Student: What is the target, and where does the binder sit?

Tutor: It is a DUF2218 domain-containing protein from Myxococcota, possibly just one domain of it. The binder, a nanobody, sits on a mostly helical surface that mixes acidic and hydrophobic side chains. All structures and outcomes here are computed, with no affinity measured.

Student: These are the starting sequences, numbered sequentially along each chain rather than by an antibody scheme.

Target: MQQAIIRYAGSYRYDHRAALDRALAVAREQIDLEDDLATLGGGWMRCFVMRGTTVTIELAIPAVAELRFAAAEVFETLSRTAIDGLVEGKIGEQYVDYYPAGADD

Nanobody: QVQLVESGGGLVQAGGSLRLSCAASGAISIVRYWTWFRQAPGKEREFVAAVSARTPFTTYLPSVKGRFTISRDNAKNTVYLQMSSLKPEDTAVYYCGGLRLGSGNYGDEASYWGQGTQVTVSS

A model of the two together, with the target as the first chain:
Amino acid sequence: MQQAIIRYAGSYRYDHRAALDRALAVAREQIDLEDDLATLGGGWMRCFVMRGTTVTIELAIPAVAELRFAAAEVFETLSRTAIDGLVEGKIGEQYVDYYPAGADD
Amino acid sequence: QVQLVESGGGLVQAGGSLRLSCAASGAISIVRYWTWFRQAPGKEREFVAAVSARTPFTTYLPSVKGRFTISRDNAKNTVYLQMSSLKPEDTAVYYCGGLRLGSGNYGDEASYWGQGTQVTVSS
């Protein structure tokens, strides 16, 4: 393994399914992940599993700046309108990123 | 090629404020994230802040979050770093950087760099 891997895991819950769908649509529109990110662009929908009003995330990417910023953009977008939840990023056993649900703005 | 020129550094007392500017020119449409880094004498360069070129997304080094604000003015092709509540440990040369996607840069690197501007915070 030539470079560190950051692993994101967690979930966000929304008030209703339409709110979840809108949050995902906004995230996708703002960040065209298919062509810009090898890990996210080719299969990002498979890393986001929707059940009811909850999206569950399991994503692993190389810990390079452009991919971490793109992931941060996605999680900040999702967290903005979520009513509950958290996504955390780890390199090995060390937590390095934290994206709690935040309903401000 | 992207050219970046920083300005606005200087000497300021602890608790003071300073705004850094970064004028960007050239093929700037390929830059996805604008960044600020800093390097104190004898220390490794460290990431300070980034802003997306396309969206309002920003992110910060935890030790400066709440004190520093990165922003951009697309009409002027300029990136700003507003620094408040400055501390002696913020003393460093501040570099403006640009990241393009697909470059494979690590967190303390950028695809394009400016020359740097010195910020000195006295106690």
């Amino acid at each position: 393994m030539q470079q560190a891997i950051i692993r994101y895991a967690g979930s966000y819950r929304y008030d209703h399914r339409a709110a979840l769908d809108r949050a995902l649509a906004v995230a996708r529109e703002q960040i065209d992940l298919e062509d810009d990110l090898a890990t996210l662009g080719g299969g990002w929908m498979r890393c986001f599993v929707m059940r009811g009003t909850t999206v569950t995330i399991e994503l692993a990417i190389p810990a390079v700046a452009e991919l971490r910023f793109a992931a941060a953009e996605v999680f900040e977008t999702l967290s903005r309108t979520a009513i509950d939840g958290l996504v955390e990023g780890k390199i090995g056993e060390q937590y390095v990123d934290y994206y709690p649900a935040g309903a401000d703005d | 090629q992207v050219q970046l020129v920083e300005s606005g550094g200087g000497l300021v007392q602890a608790g003071g404020s300073l705004r850094l500017s970064c004028a960007a020119s050239g093929a700037i449409s390929i830059v996805r994230y604008w960044t600020w880094f800093r390097q104190a004498p004898g220390k490794e360069r460290e990431f300070v802040a980034a802003v997306s070129a396309r969206t309002p997304f920003t992110t910060y080094l935890p030790s400066v979050k709440g004190r520093f604000t990165i922003s951009r003015d697309n009409a002027k092709n300029t990136v700003y770093l507003q620094m408040s509540s400055l501390k002696p440990e913020d003393t460093a040369v501040y570099y403006c950087g640009g990241l393009r996607l697909g470059s494979g840069n690590y967190g303390d690197e950028a695809s394009y760099w400016g020359q740097g501007t010195q910020v000195t915070v006295s106690s």

How do they meet?

Tutor: The binder's Tyr33, Phe47, Ala50, Thr59 and Leu99 surround target Phe69, while its Arg32, Tyr33 and Thr55 make polar contacts with target Glu73. Each mutant is compared with the working design, the best so far.

Student: What does Arg32Glu + Phe57Tyr + Ser103Val do?

Tutor: It is predicted to impair binding. Binder Arg32 in CDR1 forms a salt bridge with Glu73, Phe57 in CDR2 packs against Ala72, Glu73 and Glu76, and the Ser103 backbone in CDR3 hydrogen-bonds to Glu66. The mutant has no reliable pose. Charge repulsion is plausible, but the three effects cannot be separated.

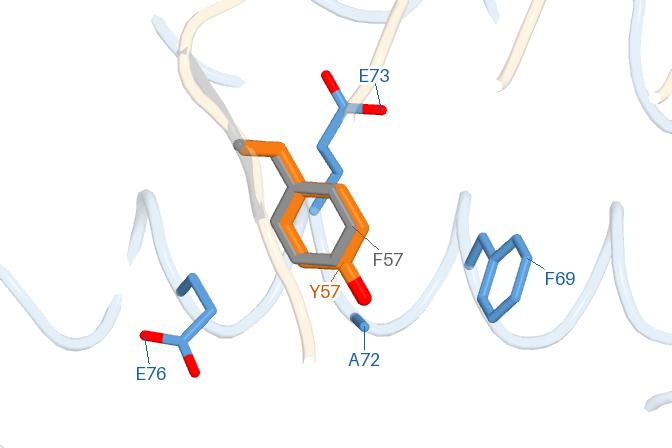
Phe57Tyr overlaid on the earlier pose near target Phe69, Ala72, Glu73 and Glu76, with the old side chain gray, the new orange and target residues blue. Only one of the repeated predictions is pictured each time, with dashes for its possible hydrogen bonds; the discussion ignores those that don't recur across predictions.

Student: And Ala53Gly, in CDR2?

Tutor: Predicted affinity is lower, and the placement becomes uncertain. Binder Ala53 has no consistent target contact, so contacts don't explain this; glycine may loosen the loop.

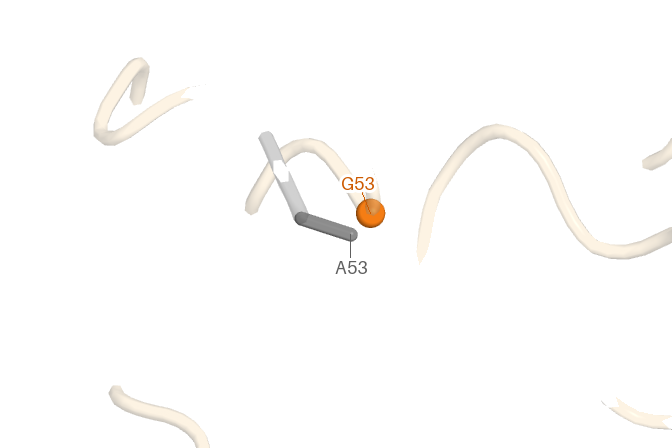
Ala53Gly, with no target residue close enough to draw.

Student: How about Arg54Trp + Phe57Asn + Gly102Ala?

Tutor: That is expected to reduce affinity, with no dependable pose. Binder Arg54 in CDR2 only grazes target Gln30, Ile31 and Asp32, and Gly102 in CDR3 grazes Glu66. Losing the well-packed Phe57 ring is one possible cause.

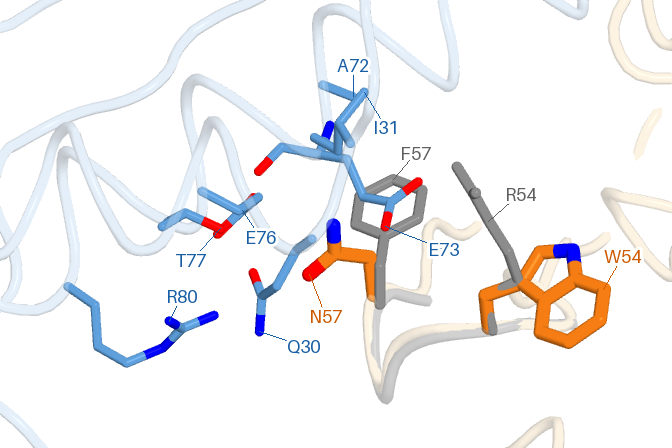
Phe57Asn and Arg54Trp on the earlier pose, near target Gln30, Ile31, Glu73 and Glu76.

Student: What about Phe57Val alone?

Tutor: It is computed to be unfavorable, and the pose is unresolved. Valine is hydrophobic too, but probably too short to cover target Ala72, Glu73 and Glu76.

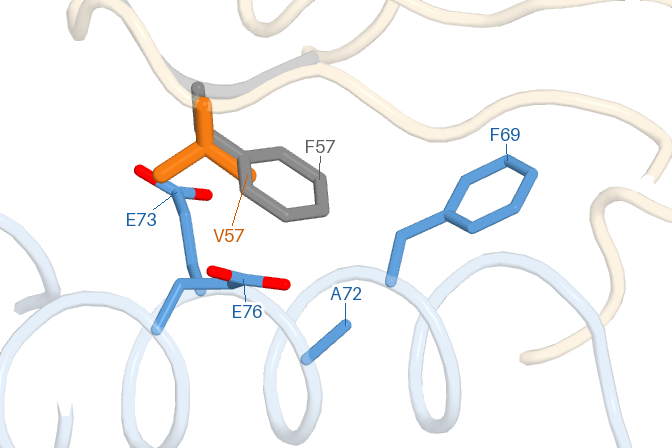
Phe57Val on the earlier pose, beside target Phe69, Ala72, Glu73 and Glu76.

Student: And Tyr33Leu + Ala50Tyr + Gly104His?

Tutor: Predicted affinity is lower, without a trustworthy pose. Binder Tyr33 in CDR1 packs against Phe69 and hydrogen-bonds to Glu73 and the Ala70 backbone, bonds leucine cannot make. Tyrosine at CDR2 position 50 might crowd Phe69, whereas Gly104 in CDR3 only brushes Val64 and Glu66.

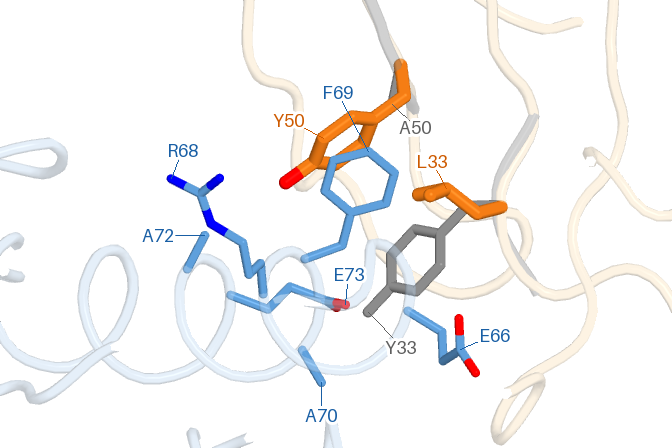
Tyr33Leu and Ala50Tyr on the earlier pose, around target Phe69, Ala70 and Glu73.

Student: What does Leu99Ile do in CDR3?

Tutor: It is expected to enhance affinity, and joins the working design. Leucine packs against target Ala65 and Phe69, isoleucine against Glu66 and Phe69, so branching nearer the backbone may fit better. Binder Arg32 also gains packing with target Leu33, and Tyr106 with Met1.

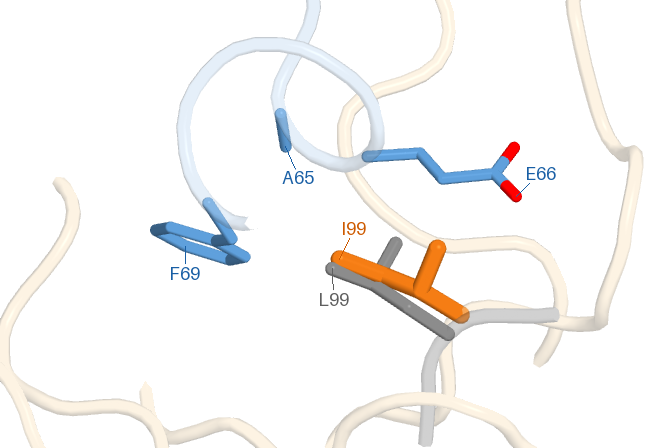
Leu99Ile beside target Ala65, Glu66 and Phe69.

Student: And Tyr33Arg + Ser52Ala + Ile99Leu?

Tutor: Predicted affinity is far lower, with no reliable placement. The mutant removes the binder's Tyr33 ring from Phe69 and undoes Ile99, either of which could matter. Ser52 in CDR2 makes only slight contact with Glu73.

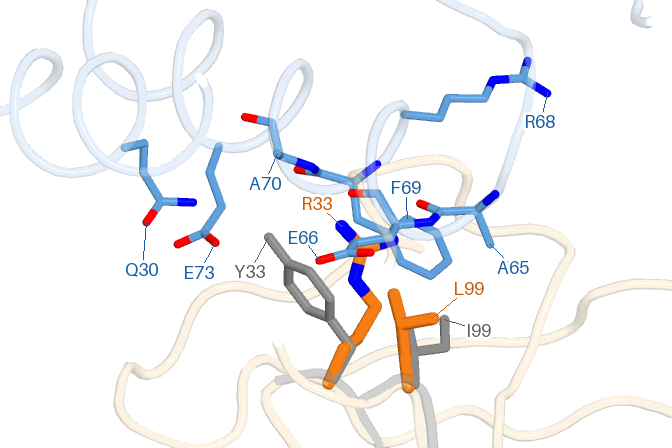
Tyr33Arg and Ile99Leu on the earlier pose, near target Glu66, Phe69 and Glu73.

Student: How does Tyr33Gln + Leu101Asp + Gly107Ser fare?

Tutor: It is predicted to impair binding severely, and its pose is uncertain. In CDR3, Leu101 skims target Leu33, Leu37 and Glu66, and Gly107 skims Val64. Glutamine lacks the Tyr33 ring, and aspartate brings negative charge near Glu66; both may contribute.

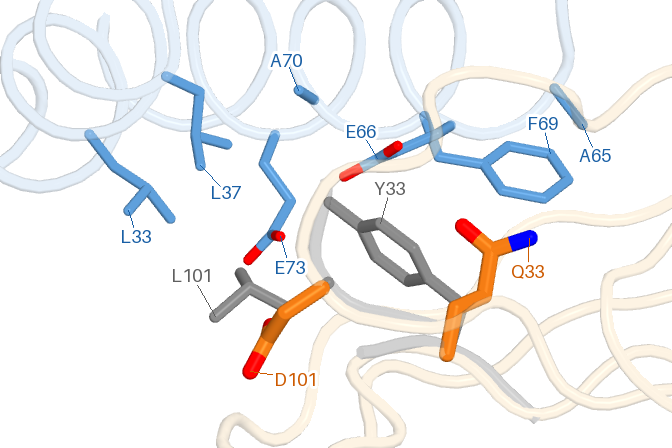
Tyr33Gln and Leu101Asp on the earlier pose, near target Leu33, Glu66, Phe69 and Glu73.

Student: What about Arg54Lys?

Tutor: It is computed to be unfavorable. Arginine lightly touches target Gln30 and Leu33, while lysine holds no lasting contact. Binder Arg32 also trades its Glu66 salt bridge for one with Glu73 and stops packing against Leu33 and Glu66. Positive charge alone seems insufficient at position 54.

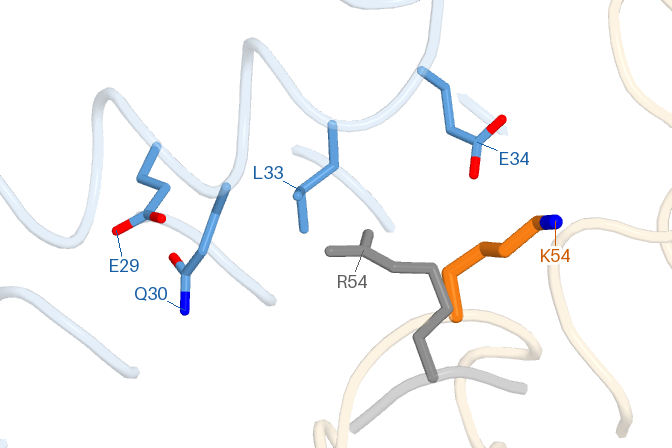
Arg54Lys near target Glu29, Gln30, Leu33 and Glu34.

Student: And Gly102Met + Gly104His + Tyr106Val, all in CDR3?

Tutor: That is expected to reduce affinity sharply, with no credible pose. Beforehand, the binder's Gly102 backbone hydrogen-bonds to Glu66, Gly104 has no stable contact, and Tyr106 rests against Met1 and Gln3. Lost packing or an altered loop shape could be responsible.

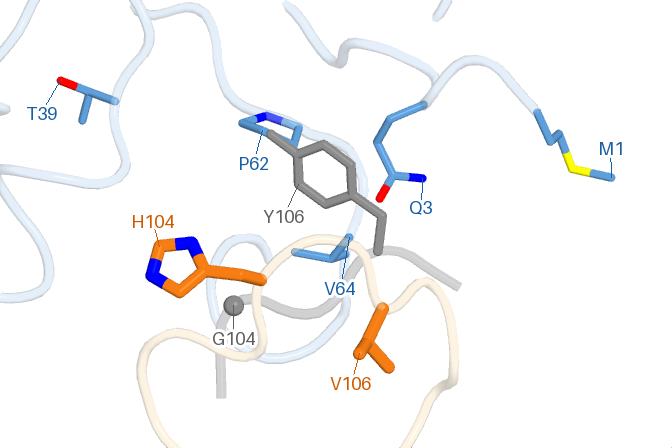
Tyr106Val and Gly104His near target Met1, Gln3, Thr39 and Val64.

Student: What does Arg54Asn do?

Tutor: Predicted affinity is lower. Asparagine loses the light touch on target Gln30 and Leu33, and the packing of binder Arg32 with Leu33 and Tyr106 with Met1 disappears. As with lysine, arginine's reach or guanidinium group may be missed.

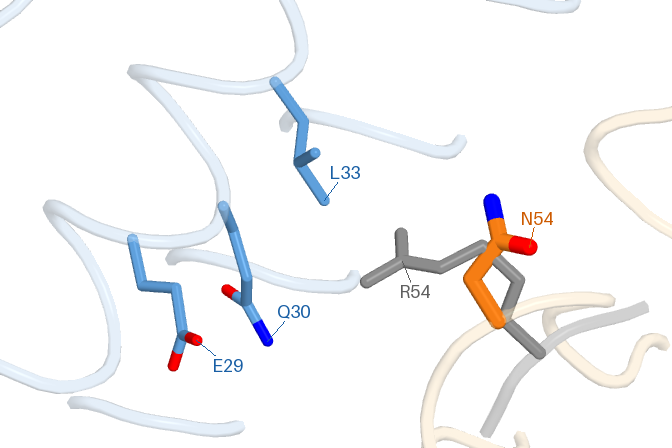
Arg54Asn near target Glu29, Gln30 and Leu33.

Student: And Tyr33Phe?

Tutor: It is computed to be strongly unfavorable, leaving the pose in doubt. Only the hydroxyl is removed, which suggests that its hydrogen bonding at target Ala70 and Glu73 matters, beyond the ring's packing against Phe69.

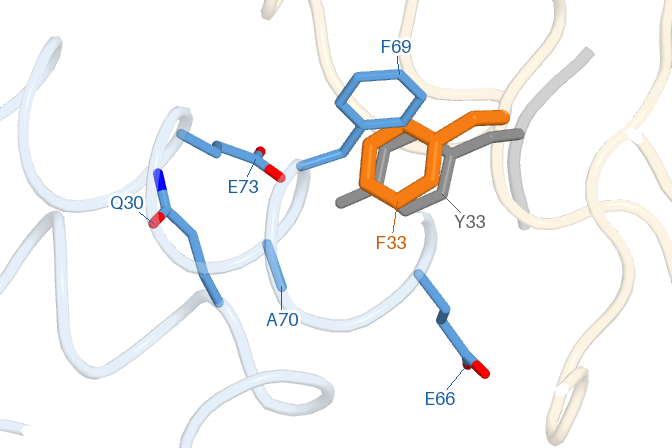
Tyr33Phe beside target Phe69, Ala70 and Glu73.

Student: How about Phe57His?

Tutor: Predicted affinity is much lower, with no settled pose. Histidine is aromatic but smaller and more polar, so it may cover target Ala72 and the carbon stems of Glu73 and Glu76 poorly.

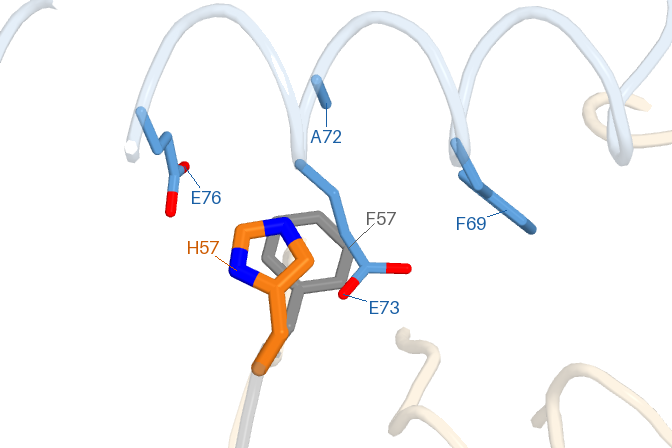
Phe57His on the earlier pose, beside target Ala72, Glu73 and Glu76.

Student: And Arg54Thr + Thr55Ser + Phe57Leu?

Tutor: These CDR2 mutations are predicted to impair binding greatly, and the placement is unreliable. Serine could keep Thr55's hydrogen bond to target Glu73, so losing Arg54's reach or Phe57's ring seems likelier to matter, though none is isolated here.

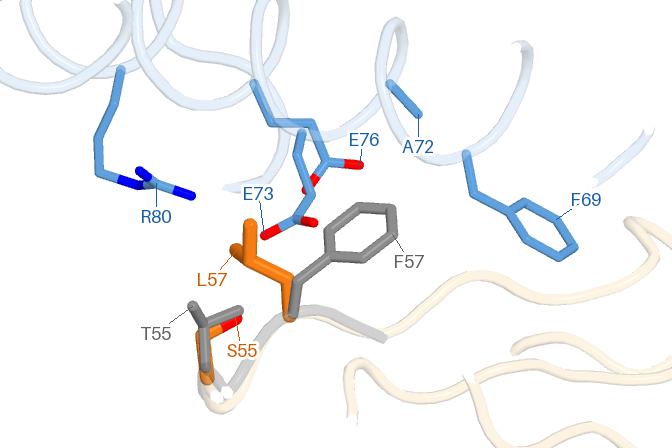
Phe57Leu and Thr55Ser on the earlier pose, near target Ala72, Glu73 and Glu76.

Student: What about Leu101Lys + Gly102Lys + Gly104Tyr?

Tutor: Predicted affinity is far higher, and all three enter the working design. Binder Lys102 keeps the backbone bond to Glu66 and adds a salt bridge to Asp35 and a hydrogen bond to Thr39. Tyr104, replacing a glycine with no stable contact, hydrogen-bonds to Asp36 and packs against Asp36, Leu40, Glu66 and Leu67. Lys101 merely brushes Glu66.

Elsewhere, binder Tyr33 gains packing with Glu66 and Phe57 with Phe69, while Arg32 leaves Leu33 and Tyr106 leaves Met1. CDR3 now appears to complement an acidic and hydrophobic patch, though the credit belongs to the set.

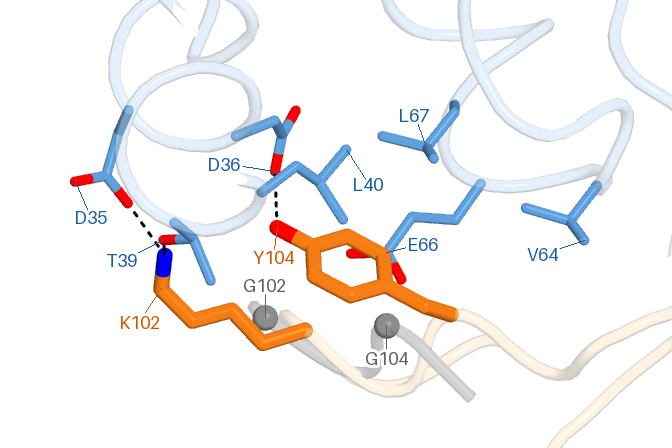
Gly104Tyr and Gly102Lys among target Asp35, Asp36, Thr39, Leu40, Glu66 and Leu67.

Student: And Lys102Ser?

Tutor: It is expected to reduce affinity substantially. Serine retains the backbone bond to target Glu66 but loses Asp35 and Thr39. Binder Ser103 also loses a hydrogen bond to Glu66, and Tyr104 its packing with Asp36. A new salt bridge from Lys101 to target Asp32 does not compensate, suggesting that Lys102's length and charge matter in their own right.

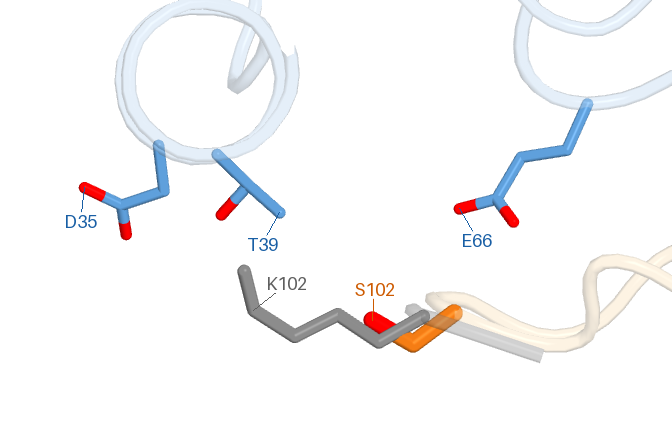
Lys102Ser near target Asp35, Thr39 and Glu66.

Student: How does Ser52His + Phe57Lys + Tyr104Glu fare?

Tutor: It is computed to be highly unfavorable, with no dependable pose. Binder Ser52 hardly meets Glu73, but Phe57 packs against Phe69, Ala72 and Glu73. Both that ring and Tyr104's are removed, and the new glutamate may repel target Asp36 and Glu66.

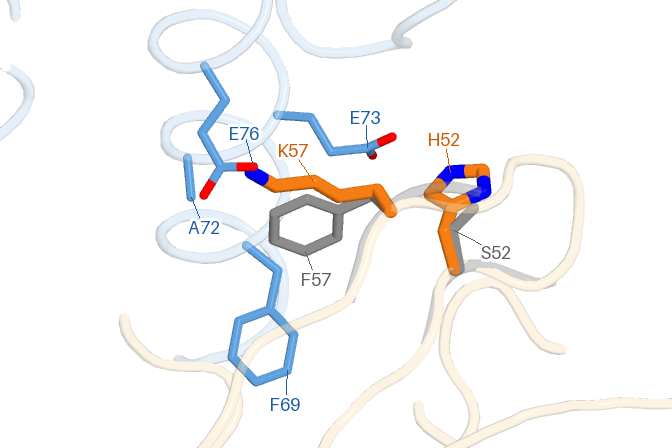
Phe57Lys and Ser52His on the earlier pose, near target Phe69, Ala72 and Glu73.

Student: And Ser52Arg + Lys101Arg + Tyr106Arg?

Tutor: Predicted affinity is far lower, and the pose is uncertain. Binder Ser52 and Lys101 only graze Glu73 and Glu66 respectively, and Tyr106 now lacks a consistent contact, so lost contacts explain little. Extra positive charge does not automatically suit an acidic site.

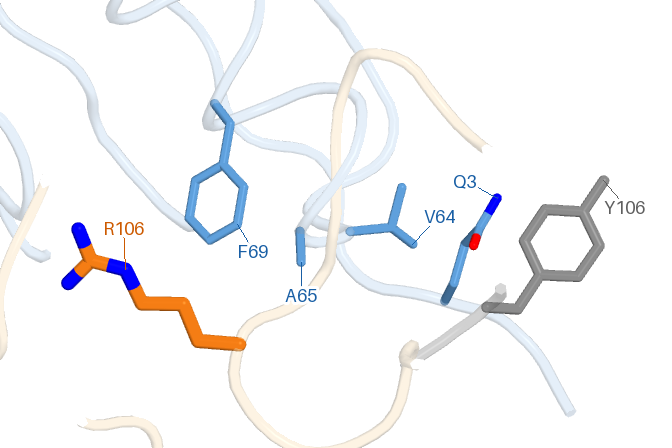
Tyr106Arg on the earlier pose, near target Gln3, Val64, Ala65 and Phe69.

Student: What about Phe57Leu alone?

Tutor: It is predicted to impair binding markedly, with no reliable pose. Leucine keeps the hydrophobicity but probably cannot match a flat ring across target Phe69, Ala72 and Glu73.

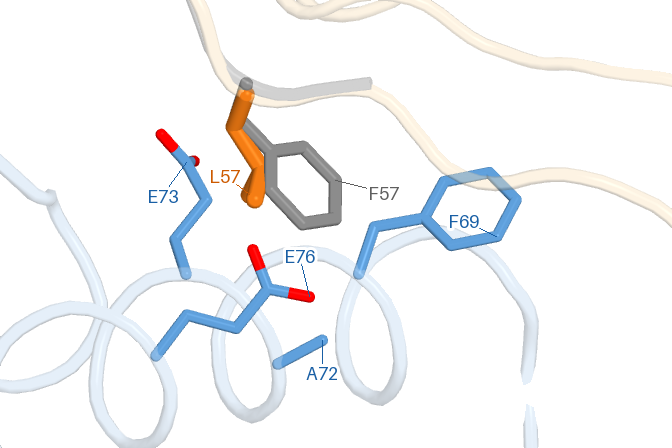
Phe57Leu on the earlier pose, beside target Phe69, Ala72 and Glu73.

Student: Which design is best overall?

Tutor: The one carrying Leu99Ile + Leu101Lys + Gly102Lys + Gly104Tyr. Its interface is confidently modelled, and its predicted affinity is far above the start's.

Final nanobody: QVQLVESGGGLVQAGGSLRLSCAASGAISIVRYWTWFRQAPGKEREFVAAVSARTPFTTYLPSVKGRFTISRDNAKNTVYLQMSSLKPEDTAVYYCGGIRKKSYNYGDEASYWGQGTQVTVSS

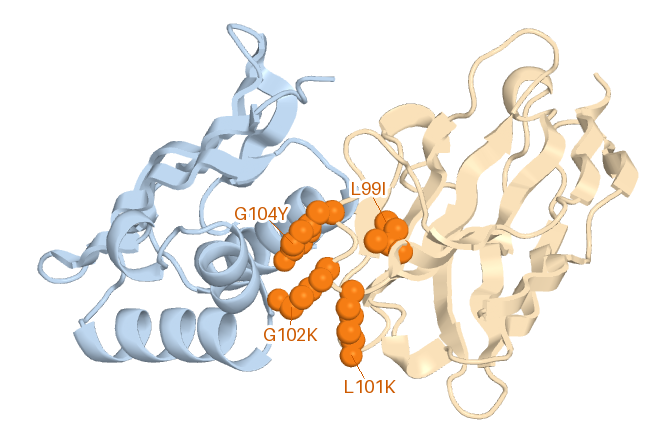
The final complex, with the target pale blue, the binder pale orange and side chains that differ from the start as orange spheres.

Student: So what does this target want from a binder?

Tutor: The predictions favor enclosing target Phe69 with binder Tyr33, Phe57 and Ile99, supported by Phe47, Ala50 and Thr59. Position 33 needs its hydroxyl, joining Thr55 in bonding to Glu73, and position 57 prefers phenylalanine to valine, leucine or histidine.

They also favor well-placed positive charges: Lys102 at target Asp35, Arg32 at Asp36 and Glu66, and Arg54 at Asp32. Tyr104 supplies a ring against Leu40 and Leu67 and a hydrogen bond to Asp36, while Ser103 bonds to Glu66.

They disfavor shortening Lys102, replacing Arg54 with lysine or asparagine, and putting glycine at 53. Less certainly, since those mutations come in groups, they argue against acidic side chains facing this surface and against adding arginines indiscriminately.